# Minibinder edits against an Lrp/AsnC family regulator

The target is an Lrp/AsnC family transcriptional regulator from a Nitrososphaeria archaeon.

Target sequence: MPVQAYVFIRALKGNANAVLRGVSRIKGVKSARMVTGRYDIVAFIEVESFEEIGKLVASRIHRVRGVQSTETAVVTT

Starting binder sequence: DDELEEIIRREGVVAVIRFRPEGGKLRWRIYFPPGHLAEVDPEEARRALMSFVRGTRRYPGIFEEDEARARRSIEAYVERVRRARAAAAQ

A model of the two together, with the target as the first chain:
Amino acid sequence: MPVQAYVFIRALKGNANAVLRGVSRIKGVKSARMVTGRYDIVAFIEVESFEEIGKLVASRIHRVRGVQSTETAVVTT
Amino acid sequence: DDELEEIIRREGVVAVIRFRPEGGKLRWRIYFPPGHLAEVDPEEARRALMSFVRGTRRYPGIFEEDEARARRSIEAYVERVRRARAAAAQ
Repeated sequence: MPVQAYVFIRALKGNANAVLRGVSRIKGVKSARMVTGRYDIVAFIEVESFEEIGKLVASRIHRVRGVQSTETAVVTT
Repeated sequence: DDELEEIIRREGVVAVIRFRPEGGKLRWRIYFPPGHLAEVDPEEARRALMSFVRGTRRYPGIFEEDEARARRSIEAYVERVRRARAAAAQ
């Protein structure tokens, strides 16, 4: 069964739109949008397993230029 | 308002994993939001969270000490879930 999570992304000042575009292109990111508060972007992700979450976040999301930090909220049943 | 906190409250979030770049690597921590412990399946939670931890080994630049700390935190969390379920069943 696929695994779902919300990834909250803090972007470097002035980079939020570029980060949104970059993150939206990543395989496994089902949607992303701008938010207010402590974070700039929330991405909803879907992957094949819990083991894949770190890969998507570390190898893909954090490689988008302008990403400072992330918090991932993992949803289980 | 903080949308992360709204999702935690609404969606049955088991854990929050924070990643922060530090010295060319990613430092990470697992946090367990309060609430809903008696509703969590402790064995499924343990399996899922340990699977996430194993997955981090495949990424160069992850702090190894964060893994050991996370495993200890996961075991402590599972024990708290078991106690909450036992109390609710009483």

All structures and outcomes here come from computational prediction, not from measurement.

Mutant 1. L4F+Y59R changes binder Leu4, which lies against target Phe8 from helix 1, and loop residue Tyr59, which rests on target Lys55 and Ala58. Carrying both edits, the binder is predicted to attach about as firmly as before, so the starting design remains the parent sequence. Phe4 keeps target Phe8 and adds Arg38, Tyr39 and Glu71, while Arg59 only grazes target Glu51 and Lys55. A gain at one site may offset a loss at the other.

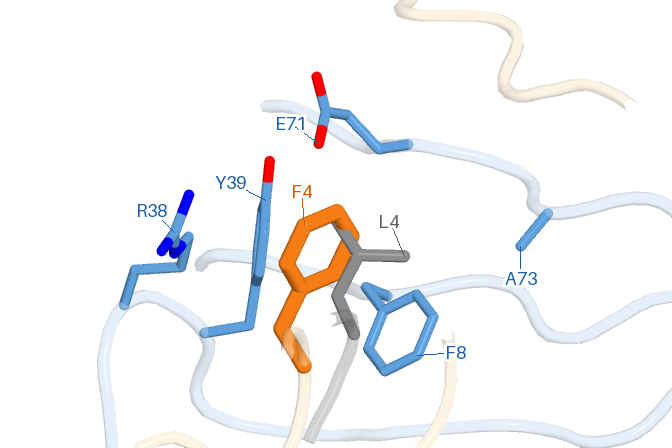
L4F beside target Phe8, Arg38, Tyr39 and Glu71, with the old side chain gray, the new one orange and target residues blue. Each close-up shows one of several predicted models, with close polar atoms joined by dashes; some don't hold up in repeat predictions, and the text doesn't count them.

Mutant 2. E11R+G12R alters the binder loop before strand 1, where Glu11 brushes target Tyr6 and Val75, and Gly12 hardly reaches target Thr76. In the model, this mutant seems to bind more strongly than the parent sequence, and both edits are carried forward. Arg11 lies against target Tyr6 and hydrogen-bonds to it. Arg12 rests on target Thr76, pairs with its backbone and hydrogen-bonds to the backbone of Thr77. Together the edits probably anchor a loosely engaged loop.

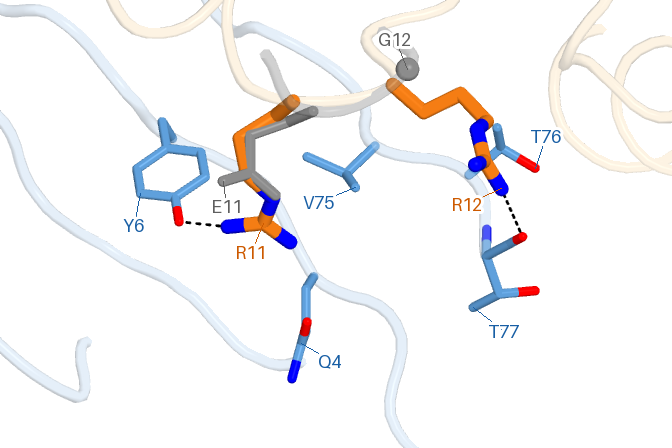
E11R+G12R with target Gln4, Tyr6, Val75, Thr76 and Thr77.

Mutant 3. Y59S removes the ring of binder Tyr59, a loop residue with no lasting target contact in the current parent sequence. Assuming the binder acquires Y59S, the complex is expected to be less stable, and the edit is dropped. Ser59 also has no lasting contact, and nearby binder Ile62 leaves target Gly54. Direct contacts do not explain the result, though a large side chain may help position the loop.

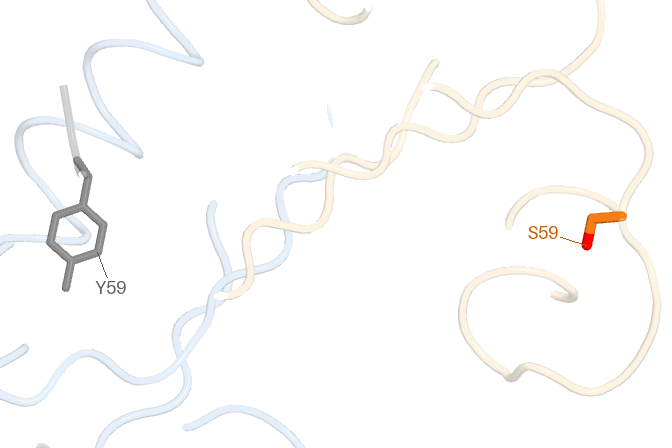
Y59S, with the old binder laid onto the new pose and no target residue near enough to draw.

Mutant 4. I7K puts a charge in binder helix 1, where Ile7 sits against the rings of target Tyr6 and Phe8. The predicted binding verdict is strongly unfavorable, so Ile7 stays. Lys7 only skims Tyr6. Although some contacts form elsewhere, binder Asp2 and Glu3 lose their salt bridges to target Arg38 and Arg33, respectively. This aromatic patch probably needs a nonpolar partner to keep the helix seated.

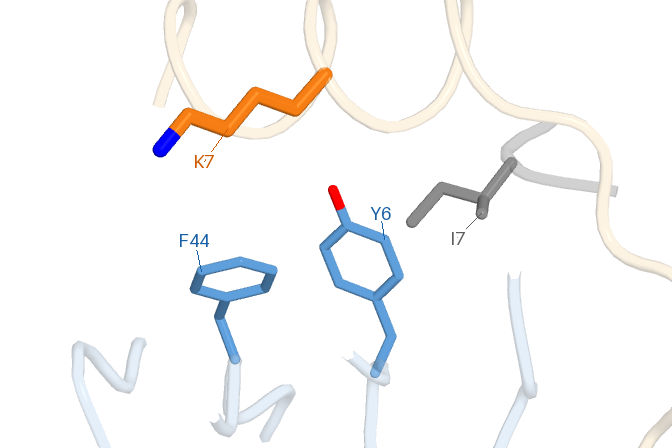
I7K with target Tyr6 and Phe44, the old binder laid onto the new pose.

Mutant 5. A48V enlarges binder Ala48, which meets target Phe50 from helix 2. Carrying A48V, the binder is predicted to attach less firmly, and the parent sequence stands. Val48 still touches Phe50, but binder Glu5 loses its salt bridge to target Arg38, and binder Ile62 parts from target Gly54. The branched side chain may be too bulky for this close approach, nudging the binder out of position.

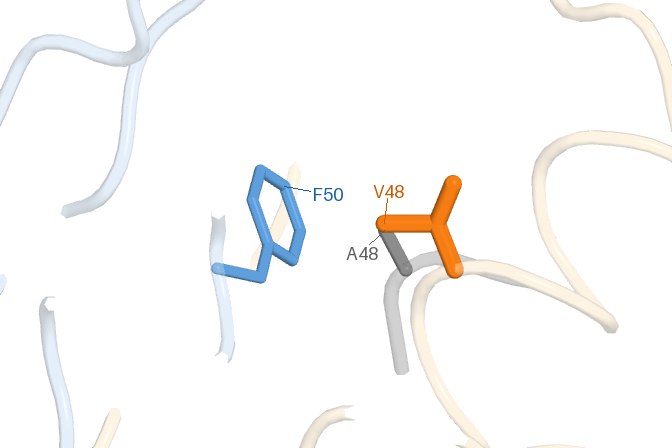
A48V with target Phe50, the old binder laid onto the new pose.

Mutant 6. I7V+I62Q shortens binder Ile7, which contacts target Tyr6 and Phe8, and puts a polar residue in place of Ile62, which meets target Gly54 from a loop. This mutant appears in the prediction to bind more strongly, and it becomes the parent sequence. Val7 keeps both aromatic contacts, while Gln62 only brushes target Ala58. Binder Leu4 now reaches target Tyr39, and binder Arg11 adds target Gln4 and Val75. A smaller but still nonpolar residue 7 may let helix 1 settle better, though neither edit is tested alone.

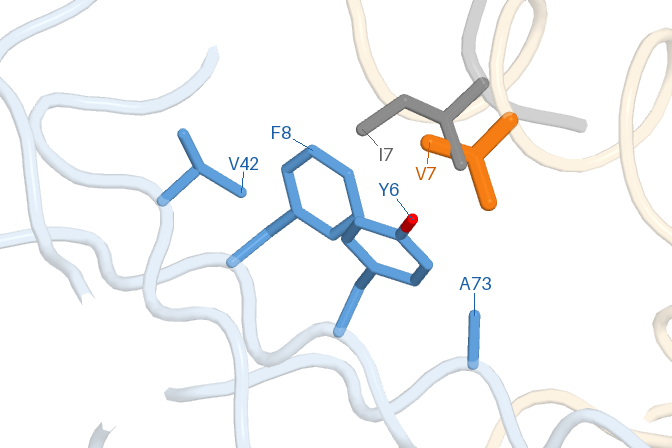
I7V with target Tyr6, Phe8, Val42 and Ala73.

Mutant 7. R12A+V16K replaces binder Arg12, the loop residue hydrogen-bonded to target Thr76 and Thr77, and Val16, which touches target Glu71 from strand 1. With these edits, the complex is computed to be much less stable, and neither is kept. Ala12 retains the backbone pairing with Thr76 but loses the bond to Thr77. Lys16 touches Glu71 without forming a salt bridge. The cost could come from a looser loop, from giving up a strand-favoring valine, or from both.

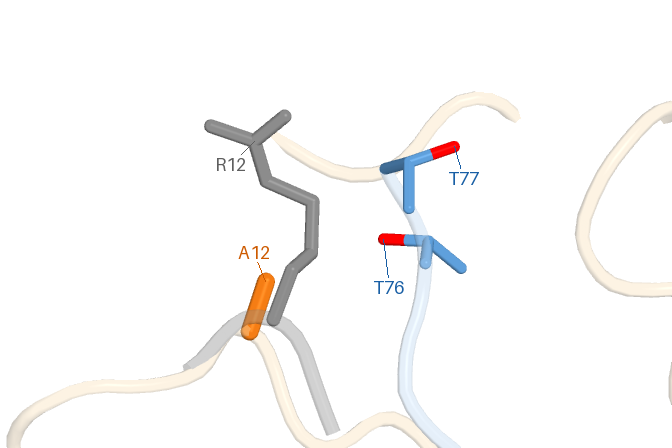
R12A with target Thr76 and Thr77.

Mutant 8. A48Y+T56G edits binder helix 2, where Ala48 contacts target Phe50, and Thr56 contacts target Gly54 and Ala58. Looking at this pair, the predicted verdict is strongly unfavorable, and it is discarded. The mutant has no reliably modelled placement on the target, so its contacts are unknown. Crowding by tyrosine would agree with A48V, but glycine could also weaken the helix.

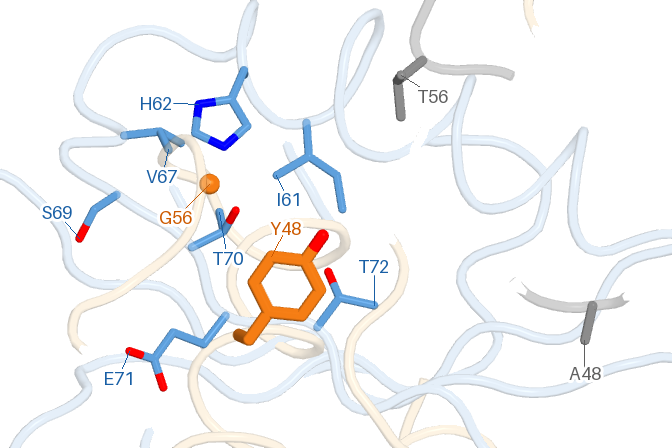
A48Y+T56G laid onto the earlier design's pose, with target Ile61, His62, Val67 and Ser69 to Thr72.

Mutant 9. R12Y+A15N changes binder Arg12, which holds target Thr76 and Thr77, and Ala15, whose backbone pairs with target Val74 in binder strand 1. Carrying these edits, the binder is expected to attach far less firmly, so the parent sequence is unchanged. The modelled arrangement is too uncertain to assign contacts. Polar asparagine may fit poorly beside Val74, and losing the arginine may also matter.

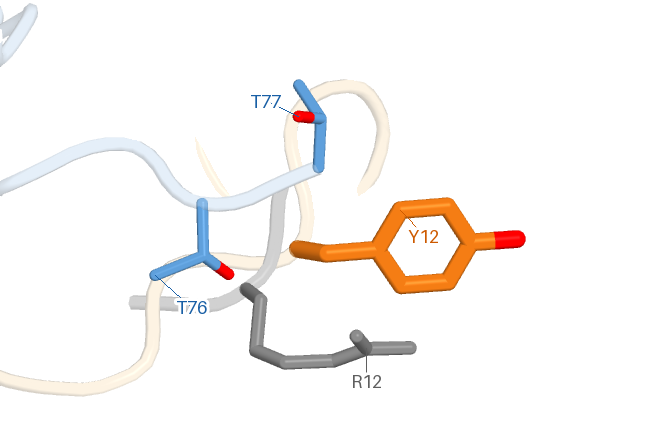
R12Y with target Thr76 and Thr77.

Mutant 10. R54P replaces binder Arg54 in helix 2, which lies against target Glu51 and forms a salt bridge with it. The modelled mutant seems to bind far less strongly than the parent sequence and is set aside. Pro54 makes no consistent target contact, while binder Ser51 and Thr56 lose target Phe50 and Gly54, respectively. Proline removes the charge and cannot donate a backbone hydrogen bond, so it probably distorts the helix as well.

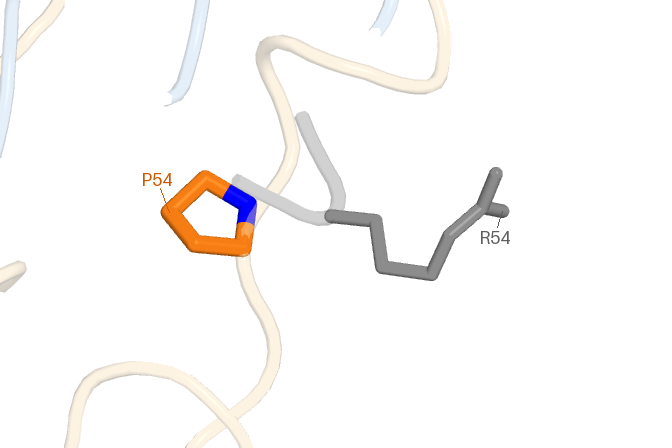
R54P, with the old binder laid onto the new pose and no target residue within drawing range.

Mutant 11. V14F+S51G changes binder Val14, which pairs with target Val74 and touches Thr76 from strand 1, and Ser51, which meets target Phe50 and Glu51 from helix 2. Assuming the binder acquires both, the complex is predicted to be less stable, and neither is retained. Phe14 keeps the old contacts and adds target Val75, but Gly51 scarcely reaches its partners, and binder Arg12 loses its bond to target Thr77. The ring may disturb the neighboring loop, or glycine may loosen the helix.

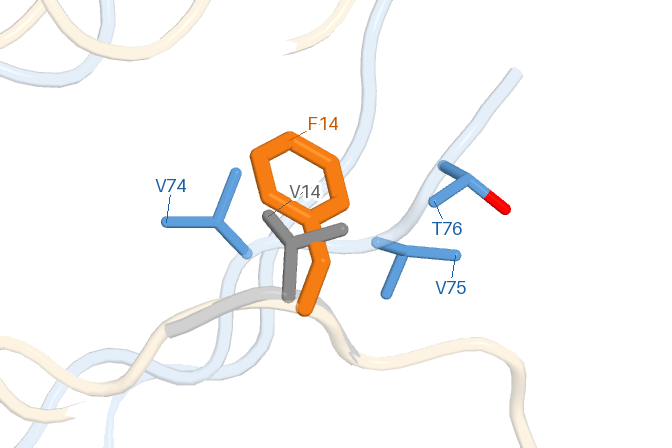
V14F with target Val74, Val75 and Thr76.

Mutant 12. A15L enlarges binder Ala15, the strand 1 residue whose backbone bonds to target Val74. The computed binding verdict is strongly unfavorable, so alanine stays. Leu15 keeps that bond and adds side-chain contact with Val74. However, binder Leu4 loses target Tyr39, and binder Arg11 loses target Gln4 and Val75. Extra bulk within the paired strand probably shifts the binder, buying local packing at the expense of helix 1 and the following loop.

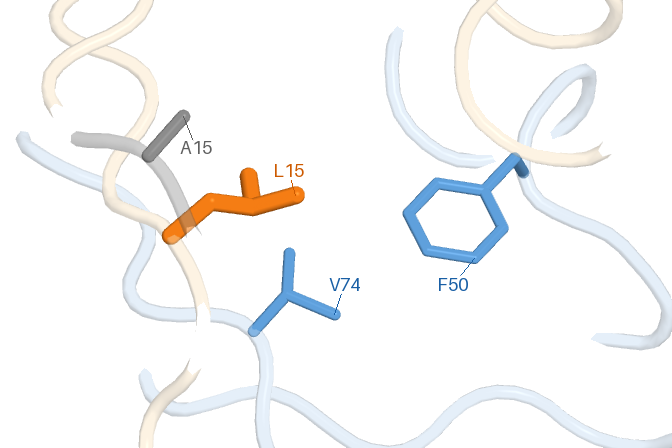
A15L with target Phe50 and Val74.

Mutant 13. F19L replaces binder Phe19 in strand 1, which contacts target Val57 and His62 and pairs with the backbone of target Thr70. Carrying F19L, the binder is predicted to attach more firmly, and the edit joins the parent sequence. Leu19 keeps His62 and Thr70 and trades Val57 for Ala58. Leucine may fit better against this target helix. Contacts alone do not explain the gain, since binder Leu26 leaves that helix and binder Arg18 loses its salt bridge to target Glu71.

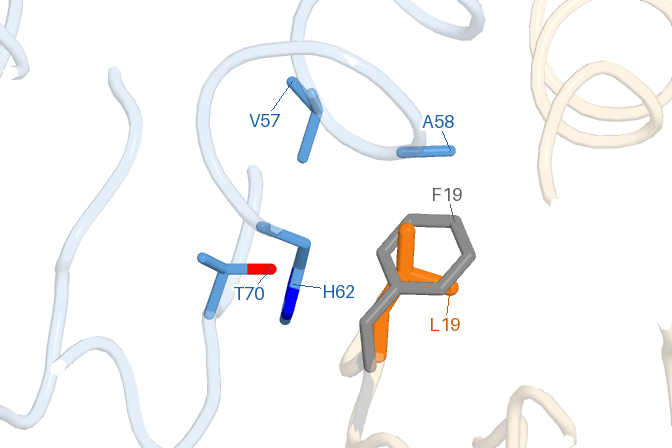
F19L with target Val57, Ala58, His62 and Thr70.

Mutant 14. F52I+R54S alters binder helix 2, where Phe52 sits against target Ile53, Gly54 and Thr72, and Arg54 forms the salt bridge to target Glu51. By prediction, this mutant binds less strongly than the parent sequence, which is kept. Ile52 contacts target Phe50 and Val74 instead, and Ser54 has no lasting partner. Losing the salt bridge is a plausible cause, consistent with R54P, but the missing ring could contribute too.

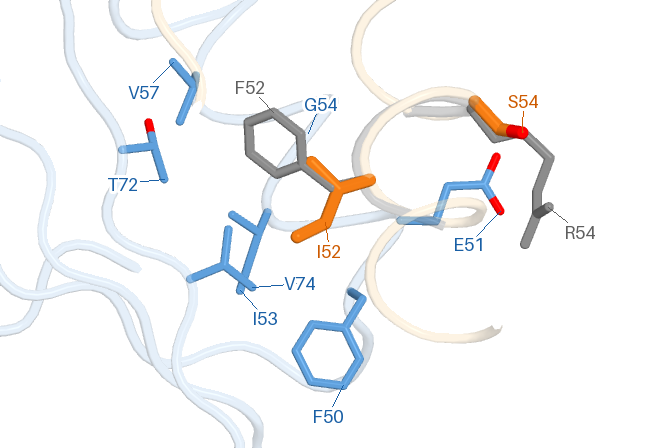
F52I+R54S with target Phe50, Glu51, Ile53, Gly54, Thr72 and Val74.

Mutant 15. T56V+E67V changes binder Thr56, which rests on target Gly54 and Ala58 from helix 2, and Glu67, a helix 3 residue with no regular target contact. With both edits, the complex is expected to be about as stable as before, and the parent sequence stands. Val56 keeps the same partners, and Val67 gains none. Valine resembles threonine in shape, which suggests that shape matters more than the hydroxyl at position 56.

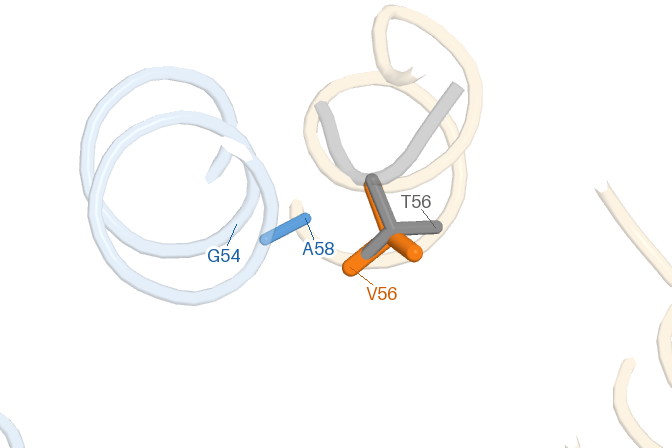
T56V with target Gly54 and Ala58.

Mutant 16. P21R+G55N replaces binder Pro21, which touches target His62 from strand 1, and Gly55 in helix 2, which shares a backbone hydrogen bond with target Lys55. Looking at these edits, the predicted verdict is strongly unfavorable, and both are dropped. Arg21 bonds to the backbone of target Gln68 instead. Asn55 lies against target Gly54 and Lys55 without the backbone bond, and binder Arg54 loses its salt bridge to target Glu51. A side chain at position 55 may push the helices apart, although the proline edit could share the cost.

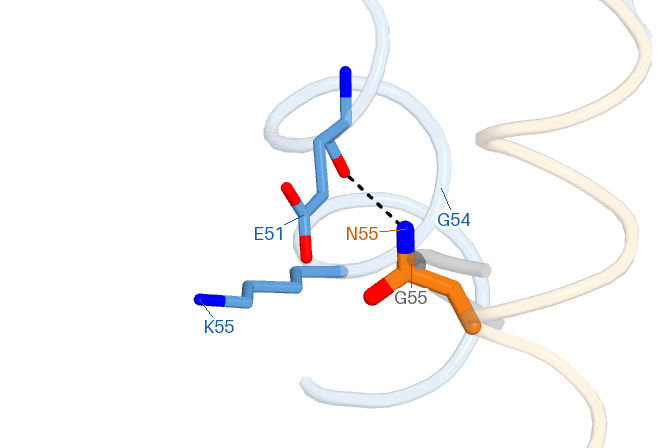
G55N with target Glu51, Gly54 and Lys55.

The best design overall carries I7V+E11R+G12R+F19L+I62Q. It is predicted to bind far better than the starting design, and its interface is modelled with confidence.

Final binder sequence: DDELEEVIRRRRVVAVIRLRPEGGKLRWRIYFPPGHLAEVDPEEARRALMSFVRGTRRYPGQFEEDEARARRSIEAYVERVRRARAAAAQ

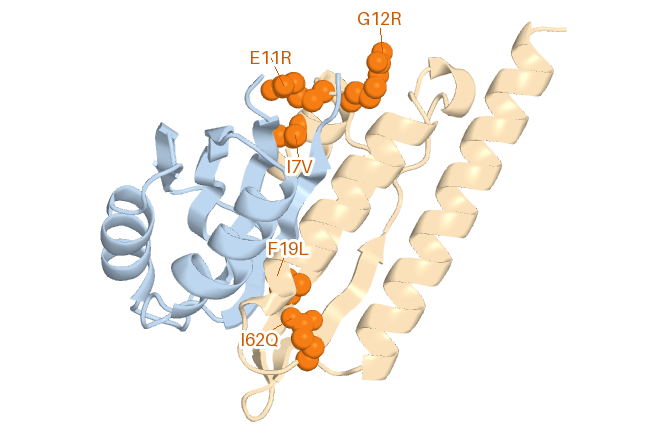
The whole final complex, with the target pale blue, the binder pale orange and side chains that differ from the start as orange spheres.

The predictions favor a binder whose strand 1, from residue 14 to 19, pairs backbone to backbone with target Thr70, Thr72 and Val74. Along that strand, they prefer a small alanine at 15, and leucine over phenylalanine at 19, facing target Ala58 and His62. Binder helix 1 does best with a branched nonpolar residue at 7 against target Tyr6 and Phe8, while acidic residues at 2 and 3 meet target Arg38 and Arg33. Arginines at binder positions 11 and 12 are favored as a pair, reaching target Gln4, Tyr6, Thr76 and Thr77.

On binder helix 2, the favored designs keep alanine at 48 against target Phe50 and arginine at 54 opposite target Glu51. They also keep phenylalanine at 52, glycine at 55 and a threonine-sized residue at 56, though the evidence there comes only from paired edits.

The predictions disfavor lysine at binder position 7, added bulk at 15 or 48, proline at 54 and serine in place of Tyr59. They also suggest judging an edit across the whole interface, since a larger side chain can gain local contacts while the binder loses others farther away.